Q: The target is a DUF559 domain-containing protein from Pseudomonadota.

Target sequence: MPTWNPRNTKRARKLRNTATPAEQRLWQHLSRSQPGAKFSRQMPVGPWYADFLCRELKLVIELDGFSHDVQPDRDERRDADLRELGYHVLHFTNADVMNNTEGVVIAIQRKIADLRGLK

Starting minibinder: SMSREEEILMYAEAFAANKGEDSDSYEDIIYDMIEKGLVKTKKEAKKLLEELYKLVKKEEKKLQ

Predicted structure:
């Protein structure tokens, strides 16, 4: 049994309690394979947690919030790590999701088709 | 590189984050843990995740 660490407990609580409206909105459209591929949320990929992950296609969807704007070097390292592990990464802002949900979903569907070679 | 214990804890955190309610994410967590050799079977994964989730809930009560 691994030794449980209170810091990890606080991190798990934070992740569970801090789903943003944008994350909730996009999940309403990605869940249950609605876009034609199965997604999971808050999944480990290397040392990072992917906001949304399609395992089949190695496709990560990232929602860039306020933290992204103030820590750009960390976000560049994250993207590099994910790509070195063979993942495709799409970024959307919280505003894109909230103000143009349909456009975001269409972009994701097009990426799924592209990765499958359906053109 | 991460230790085996660190990887298990990341999956426990992912499990806690979905509140045990998202079956798509739960299945992927289990699949990953088996693929990486952290556990051997679904039953073992479910037992481990449930035990760690109980520890998370116990520690949360202490912090309130």
């Amino acid at each position: 049994m691994p030794t449980w660490n209170p810091r990890n407990t606080k991190r798990a609580r934070k992740l569970r309690n801090t789903a943003t409206p944008a994350e909730q909105r996009l999940w309403q459209h990605l869940s249950r394979s609605q876009p034609g591929a199965k997604f999971s949320r808050q999944m480990p990929v290397g040392p990072w947690y992917a906001d949304f992950l399609c395992r089949e296609l190695k496709l990560v969807i990232e929602l860039d919030g306020f933290s992204h704007d103030v820590q750009p070097d960390r976000d560049e390292r994250r993207d590099a790590d994910l790509r070195e592990l063979g993942y495709h990464v799409l970024h959307f802002t919280n505003a894109d999701v909230m103000n143009n949900t349909e456009g975001v979903v269409i972009a994701i569907q097009r990426k799924i088709a592209d990765l499958r070679g359906l053109k | 590189s991460m230790s085996r214990e660190e990887e298990i804890l990341m999956y426990a955190e992912a499990f806690a984050a979905n509140k045990g309610e998202d079956s798509d994410s739960y299945e992927d967590i289990i699949y990953d843990m088996i693929e990486k050799g952290l556990v051997k079977t679904k039953k073992e994964a479910k037992k481990l995740l449930e035990e760690l989730y109980k520890l998370v809930k116990k520690e949360e009560k202490k912090l309130q």

A: All structures and binding outcomes discussed here are computed predictions, not measurements.

Q: What happens with E to K at position 60 of the binder?

A: The mutation is predicted to be harmless but no help, so the starting design remains the current lead. In helix 3, the binder's E60 forms a salt bridge with target R16 and lies against target R13, hydrogen bonding to it through the binder's backbone. Lysine trades these contacts for a hydrogen bond to the backbone of target L15, which suggests the salt bridge is dispensable.

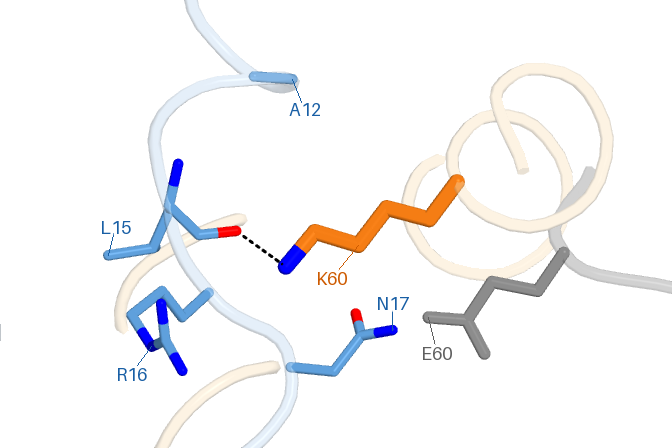
E to K at position 60, with the old binder overlaid on the new pose, the old side chain gray, the new one orange, and target A12, L15, R16 and N17 blue. Here and below, any dashes link polar atoms that lie close in one sampled model; the description keeps to bonds found in a majority of the models.

Q: What about E to K at position 5?

A: This variant ranks about the same and is not kept. The binder's E5, in helix 1, rests against target P2, whereas lysine finds no steady partner. Binder helix 3 also loses contacts with target M1, P2 and T9, so these particular touches near the target's N terminus seem to count for little.

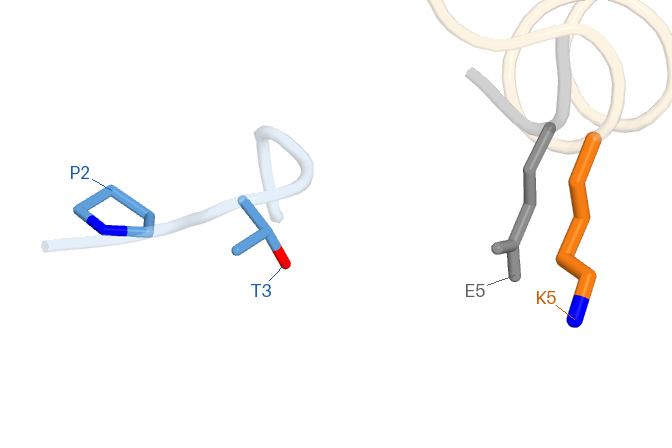
E to K at position 5, beside target P2 and T3.

Q: And L to Q at position 63?

A: It is computed to be neutral, and the current lead stays. The binder's L63, at the end of helix 3, lies against target K10 and R13, while the more polar glutamine only grazes target P6 and R13. Contacts with target M1, P2 and A12 drop away elsewhere. The leucine's packing appears to be peripheral.

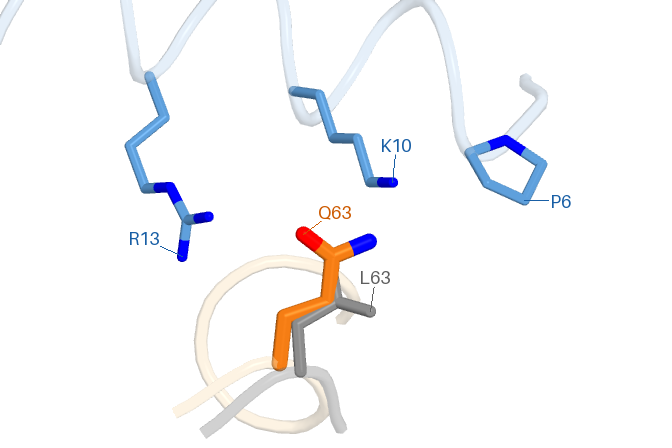
L to Q at position 63, with target P6, K10 and R13.

Q: How does S to T at position 25 fare?

A: The modelled interface improves, and this variant becomes the current lead. In helix 2, the binder's S25 sits against target S40 and hydrogen bonds to the backbone of target R41. Threonine keeps both contacts and also reaches target M43, although binder L52 leaves target P2. Its extra methyl group may give a snugger fit while preserving the hydroxyl.

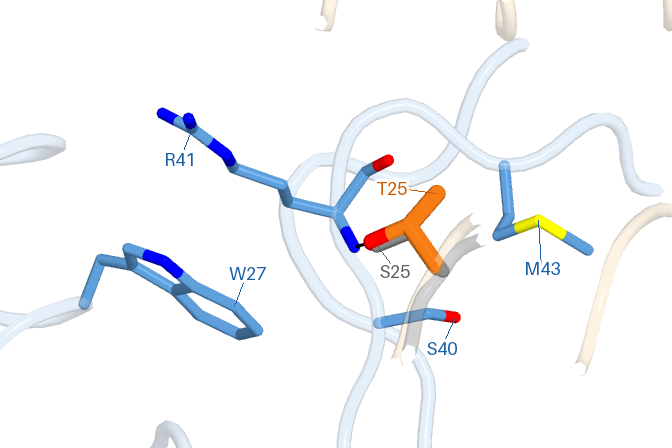
S to T at position 25, among target W27, S40, R41 and M43.

Q: With T25 in place, what does M to L at position 2 do?

A: It is expected to hurt, so methionine stays. The binder's M2, in the loop before helix 1, rests on target P47, but leucine merely brushes target G46 and P47. Other binder residues lose contacts with target W4, N8 and T9. The longer, more flexible methionine may settle on the proline ring more easily.

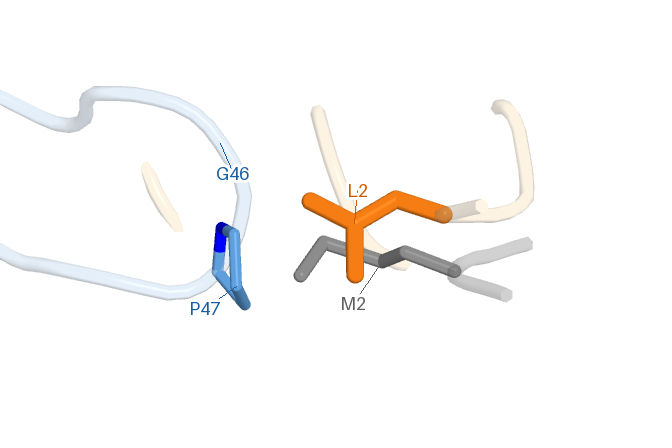
M to L at position 2, next to target G46 and P47.

Q: What comes of D to R at position 24?

A: This variant ranks far worse and is dropped. The binder's D24, in helix 2, hydrogen bonds to the backbone of target R32, and meets target K38 through packing and a backbone hydrogen bond. Arginine keeps the K38 contacts but bonds to target S33 in place of R32. Elsewhere some contacts form and others break, including binder M10's backbone bond to target Y49. A likely problem is the positive charge now placed beside the target's lysine.

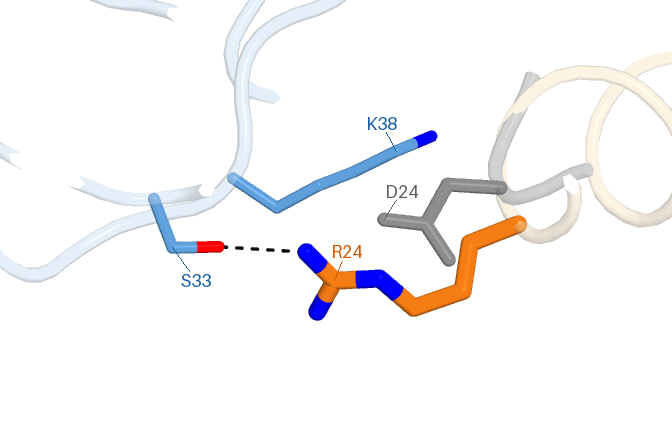
D to R at position 24, with target S33 and K38 and the old binder overlaid on the new pose.

Q: How about M to I at position 2?

A: The mutation is computed to be unfavorable and is not carried forward. Isoleucine still contacts target P47, as methionine does, but binder E5 loses a hydrogen bond to the backbone of target T3, and binder E13 leaves target N8 and A12. The local contact does not explain the result, though both branched replacements may shift how helix 1 sits.

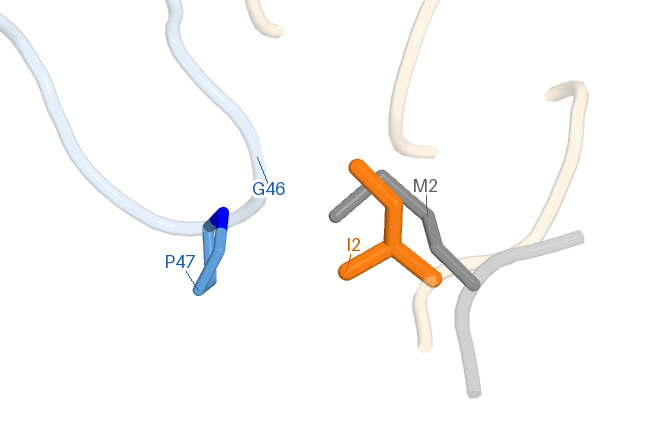
M to I at position 2, alongside target G46 and P47.

Q: And D to N at position 24?

A: The modelled interface deteriorates, so aspartate is retained. Asparagine still lies against target K38 but loses the hydrogen bonds to target R32 and K38, even as binder D28 gains a salt bridge with target R55. Since asparagine is nearly the same size as aspartate, the negative charge or its pair of accepting oxygens probably matters here.

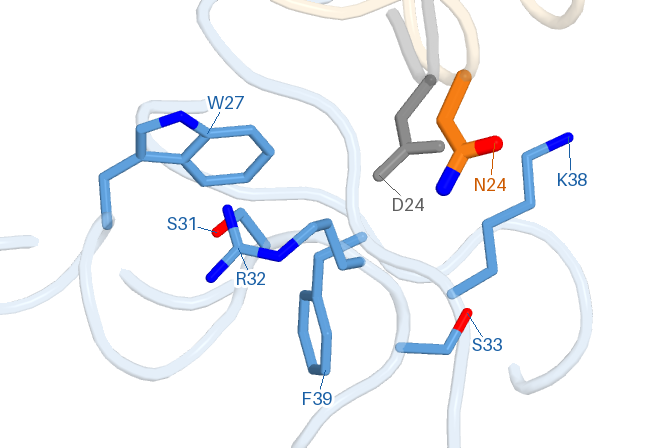
D to N at position 24, with target residues including R32, S33 and K38.

Q: What is the prediction for A to S at position 14?

A: It is predicted to be helpful, and S14 joins T25 in the current lead. The binder's A14, in helix 1, touches target P44. Serine preserves that contact and adds a hydrogen bond to the backbone of target Q42. The gain plausibly comes from giving a backbone group a polar partner while adding very little bulk.

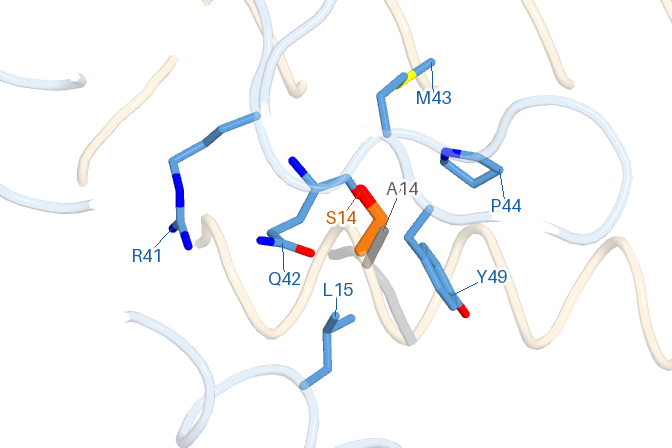
A to S at position 14, with target residues including Q42, M43 and P44.

Q: Where does D to V at position 24 leave the design?

A: It is computed to be strongly unfavorable, and the current lead is unchanged. Aspartate has packing and a backbone hydrogen bond with target K38, but the valine variant cannot be placed reliably on the target, so its contacts are unknown. Valine lacks both charge and hydrogen-bonding side-chain atoms, which may account for the drop.

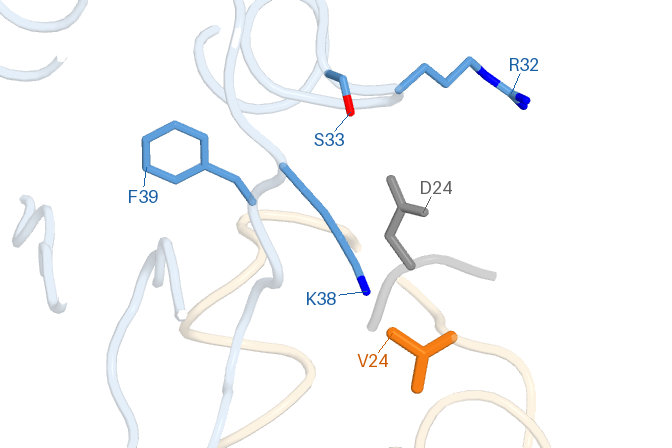
D to V at position 24, with the variant overlaid on the earlier design's pose near target R32, S33, K38 and F39.

Q: What does T to Q at position 25 do?

A: The variant ranks worse, so threonine stays. Glutamine keeps the contact with target S40 and the bond to the backbone of target R41. It also touches target M43, which threonine no longer does in the current lead, so reaching M43 is not enough. Meanwhile binder D22 loses target W27 and binder D28 loses target M43, suggesting that the longer side chain displaces its neighbors.

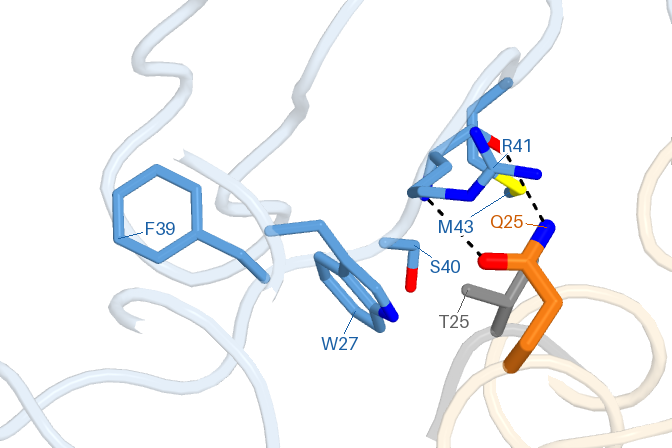
T to Q at position 25, among target W27, F39, S40, R41 and M43.

Q: And E to D at position 5?

A: The modelled interface is essentially no better or worse, and E5 is retained. The shorter aspartate still meets target P2 but gives up glutamate's hydrogen bond to the backbone of target T3. Together with the lysine variant, this points to a tolerant position.

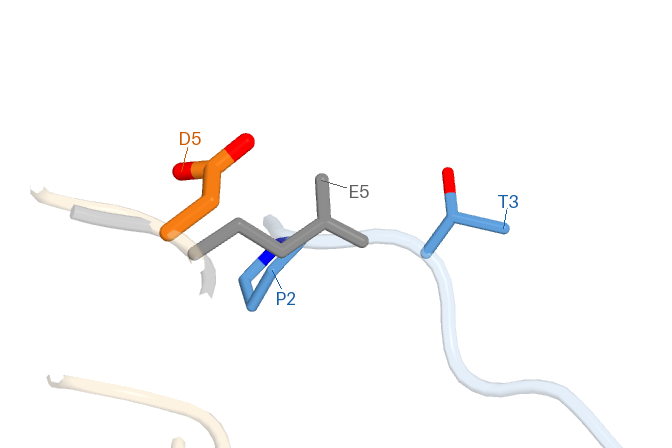
E to D at position 5, beside target P2 and T3.

Q: How does D to A at position 28 turn out?

A: It is predicted to be harmless, though with no gain it is not adopted. The binder's D28, in helix 2, forms salt bridges with target K38 and R55, hydrogen bonds to target S40 and lies against target M43. Alanine keeps only the M43 contact. Elsewhere, hydrogen bonds to target R41 and K38 disappear, while binder M10 gains target W48. The contacts do not readily explain why so much loss costs so little.

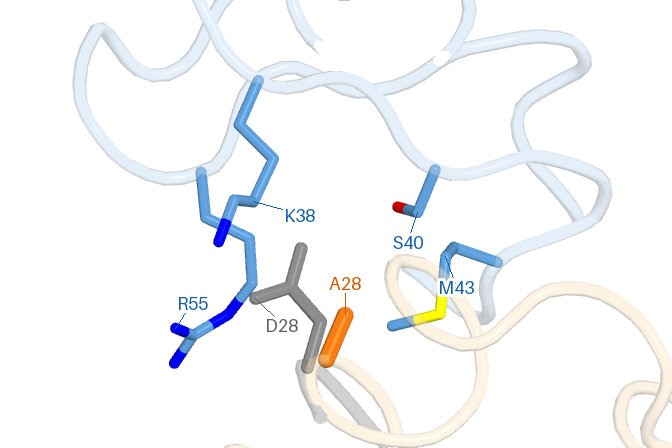
D to A at position 28, with target K38, S40, M43 and R55.

Q: What about D to R at position 28?

A: This mutation is expected to hurt badly and is discarded. Aspartate's salt bridges and hydrogen bond give way to a positive charge close to target R55. Other contacts rearrange, and binder D24 loses its backbone bond to target K38. Because alanine is tolerated, repulsion or added bulk is a likelier cause than the missing salt bridges.

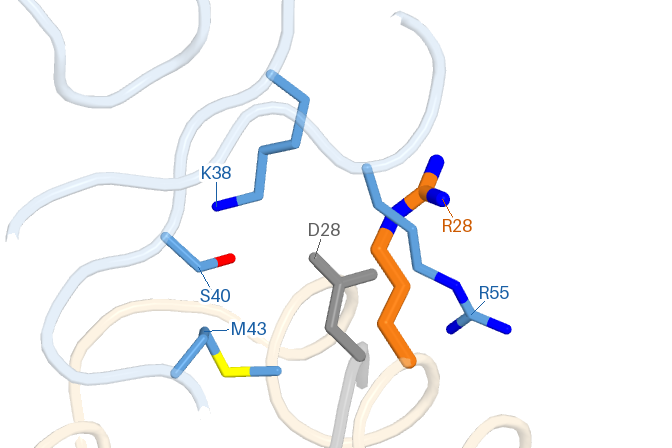
D to R at position 28, with target K38, S40, M43 and R55.

Q: What happens with S to K at position 14?

A: The modelled interface deteriorates sharply, and serine stays. The binder's S14 touches target P44 and bonds to the backbone of target Q42, whereas the lysine variant has no trustworthy pose from which to read contacts. A site that accepts alanine and serine may well have no room for a long, charged side chain.

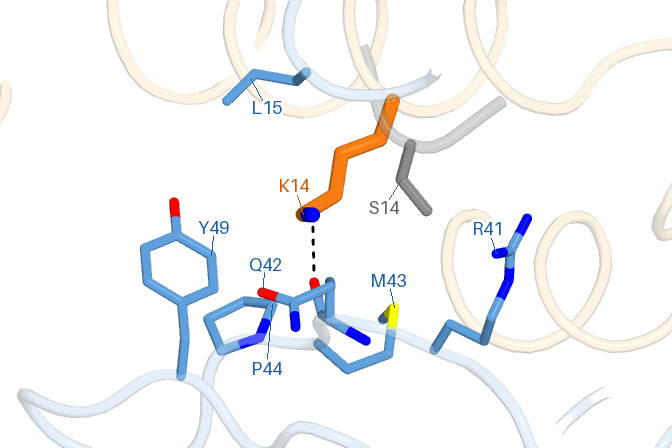
S to K at position 14, with target residues including Q42, P44 and Y49.

Q: And Y to L at position 31?

A: The variant ranks better and becomes the current lead. The binder's Y31, in helix 2, lies against target R55. Leucine hardly reaches that arginine, and binder D32 now settles against it. Removing the bulky ring may let target R55 sit closer to the binder's acidic side chains.

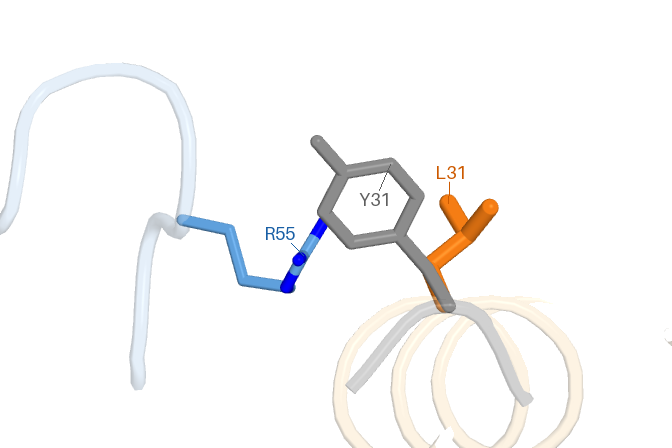
Y to L at position 31, beside target R55.

Q: Which design is best overall?

A: It combines S to T at position 25, A to S at position 14 and Y to L at position 31. It ranks far better than the start, and its interface is predicted with confidence.

Final sequence: SMSREEEILMYAESFAANKGEDSDTYEDIILDMIEKGLVKTKKEAKKLLEELYKLVKKEEKKLQ

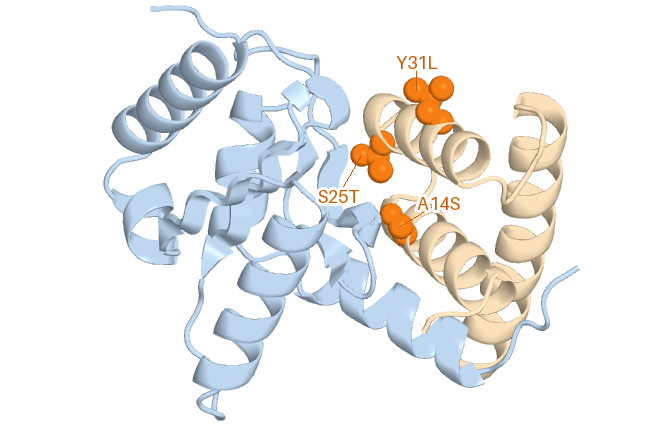
The whole final complex, with the target pale blue, the binder pale orange and the side chains that differ from the start as orange spheres.

Q: What does this target want from a binder?

A: The predictions favor small hydroxyl side chains facing the target strand from S40 to P44: serine at binder position 14 and threonine at 25, each bonding to the target's backbone. Longer side chains, lysine at 14 and glutamine at 25, rank worse.

They also favor an acidic face on helix 2 opposite target K38 and R55. Aspartate at binder position 24 outranks every replacement tried, while position 28 can lose its charge, and arginine is best avoided at both. Leucine is preferred to tyrosine at 31, with binder D32 and E35 forming salt bridges to target R55 in the final model.

At binder position 2, methionine is favored over leucine or isoleucine against target P47. Binder M10 rests on target P44, P47 and Y49, and binder L9, L52, L55 and V56 gather around target W4, though no variant tests these hydrophobic residues. Binder positions 5, 60 and 63 tolerate the mutations tried, so the predictions put the priority on compact hydrogen-bonding residues at 14 and 25, aspartate at 24, and no added positive charge beside target K38 or R55.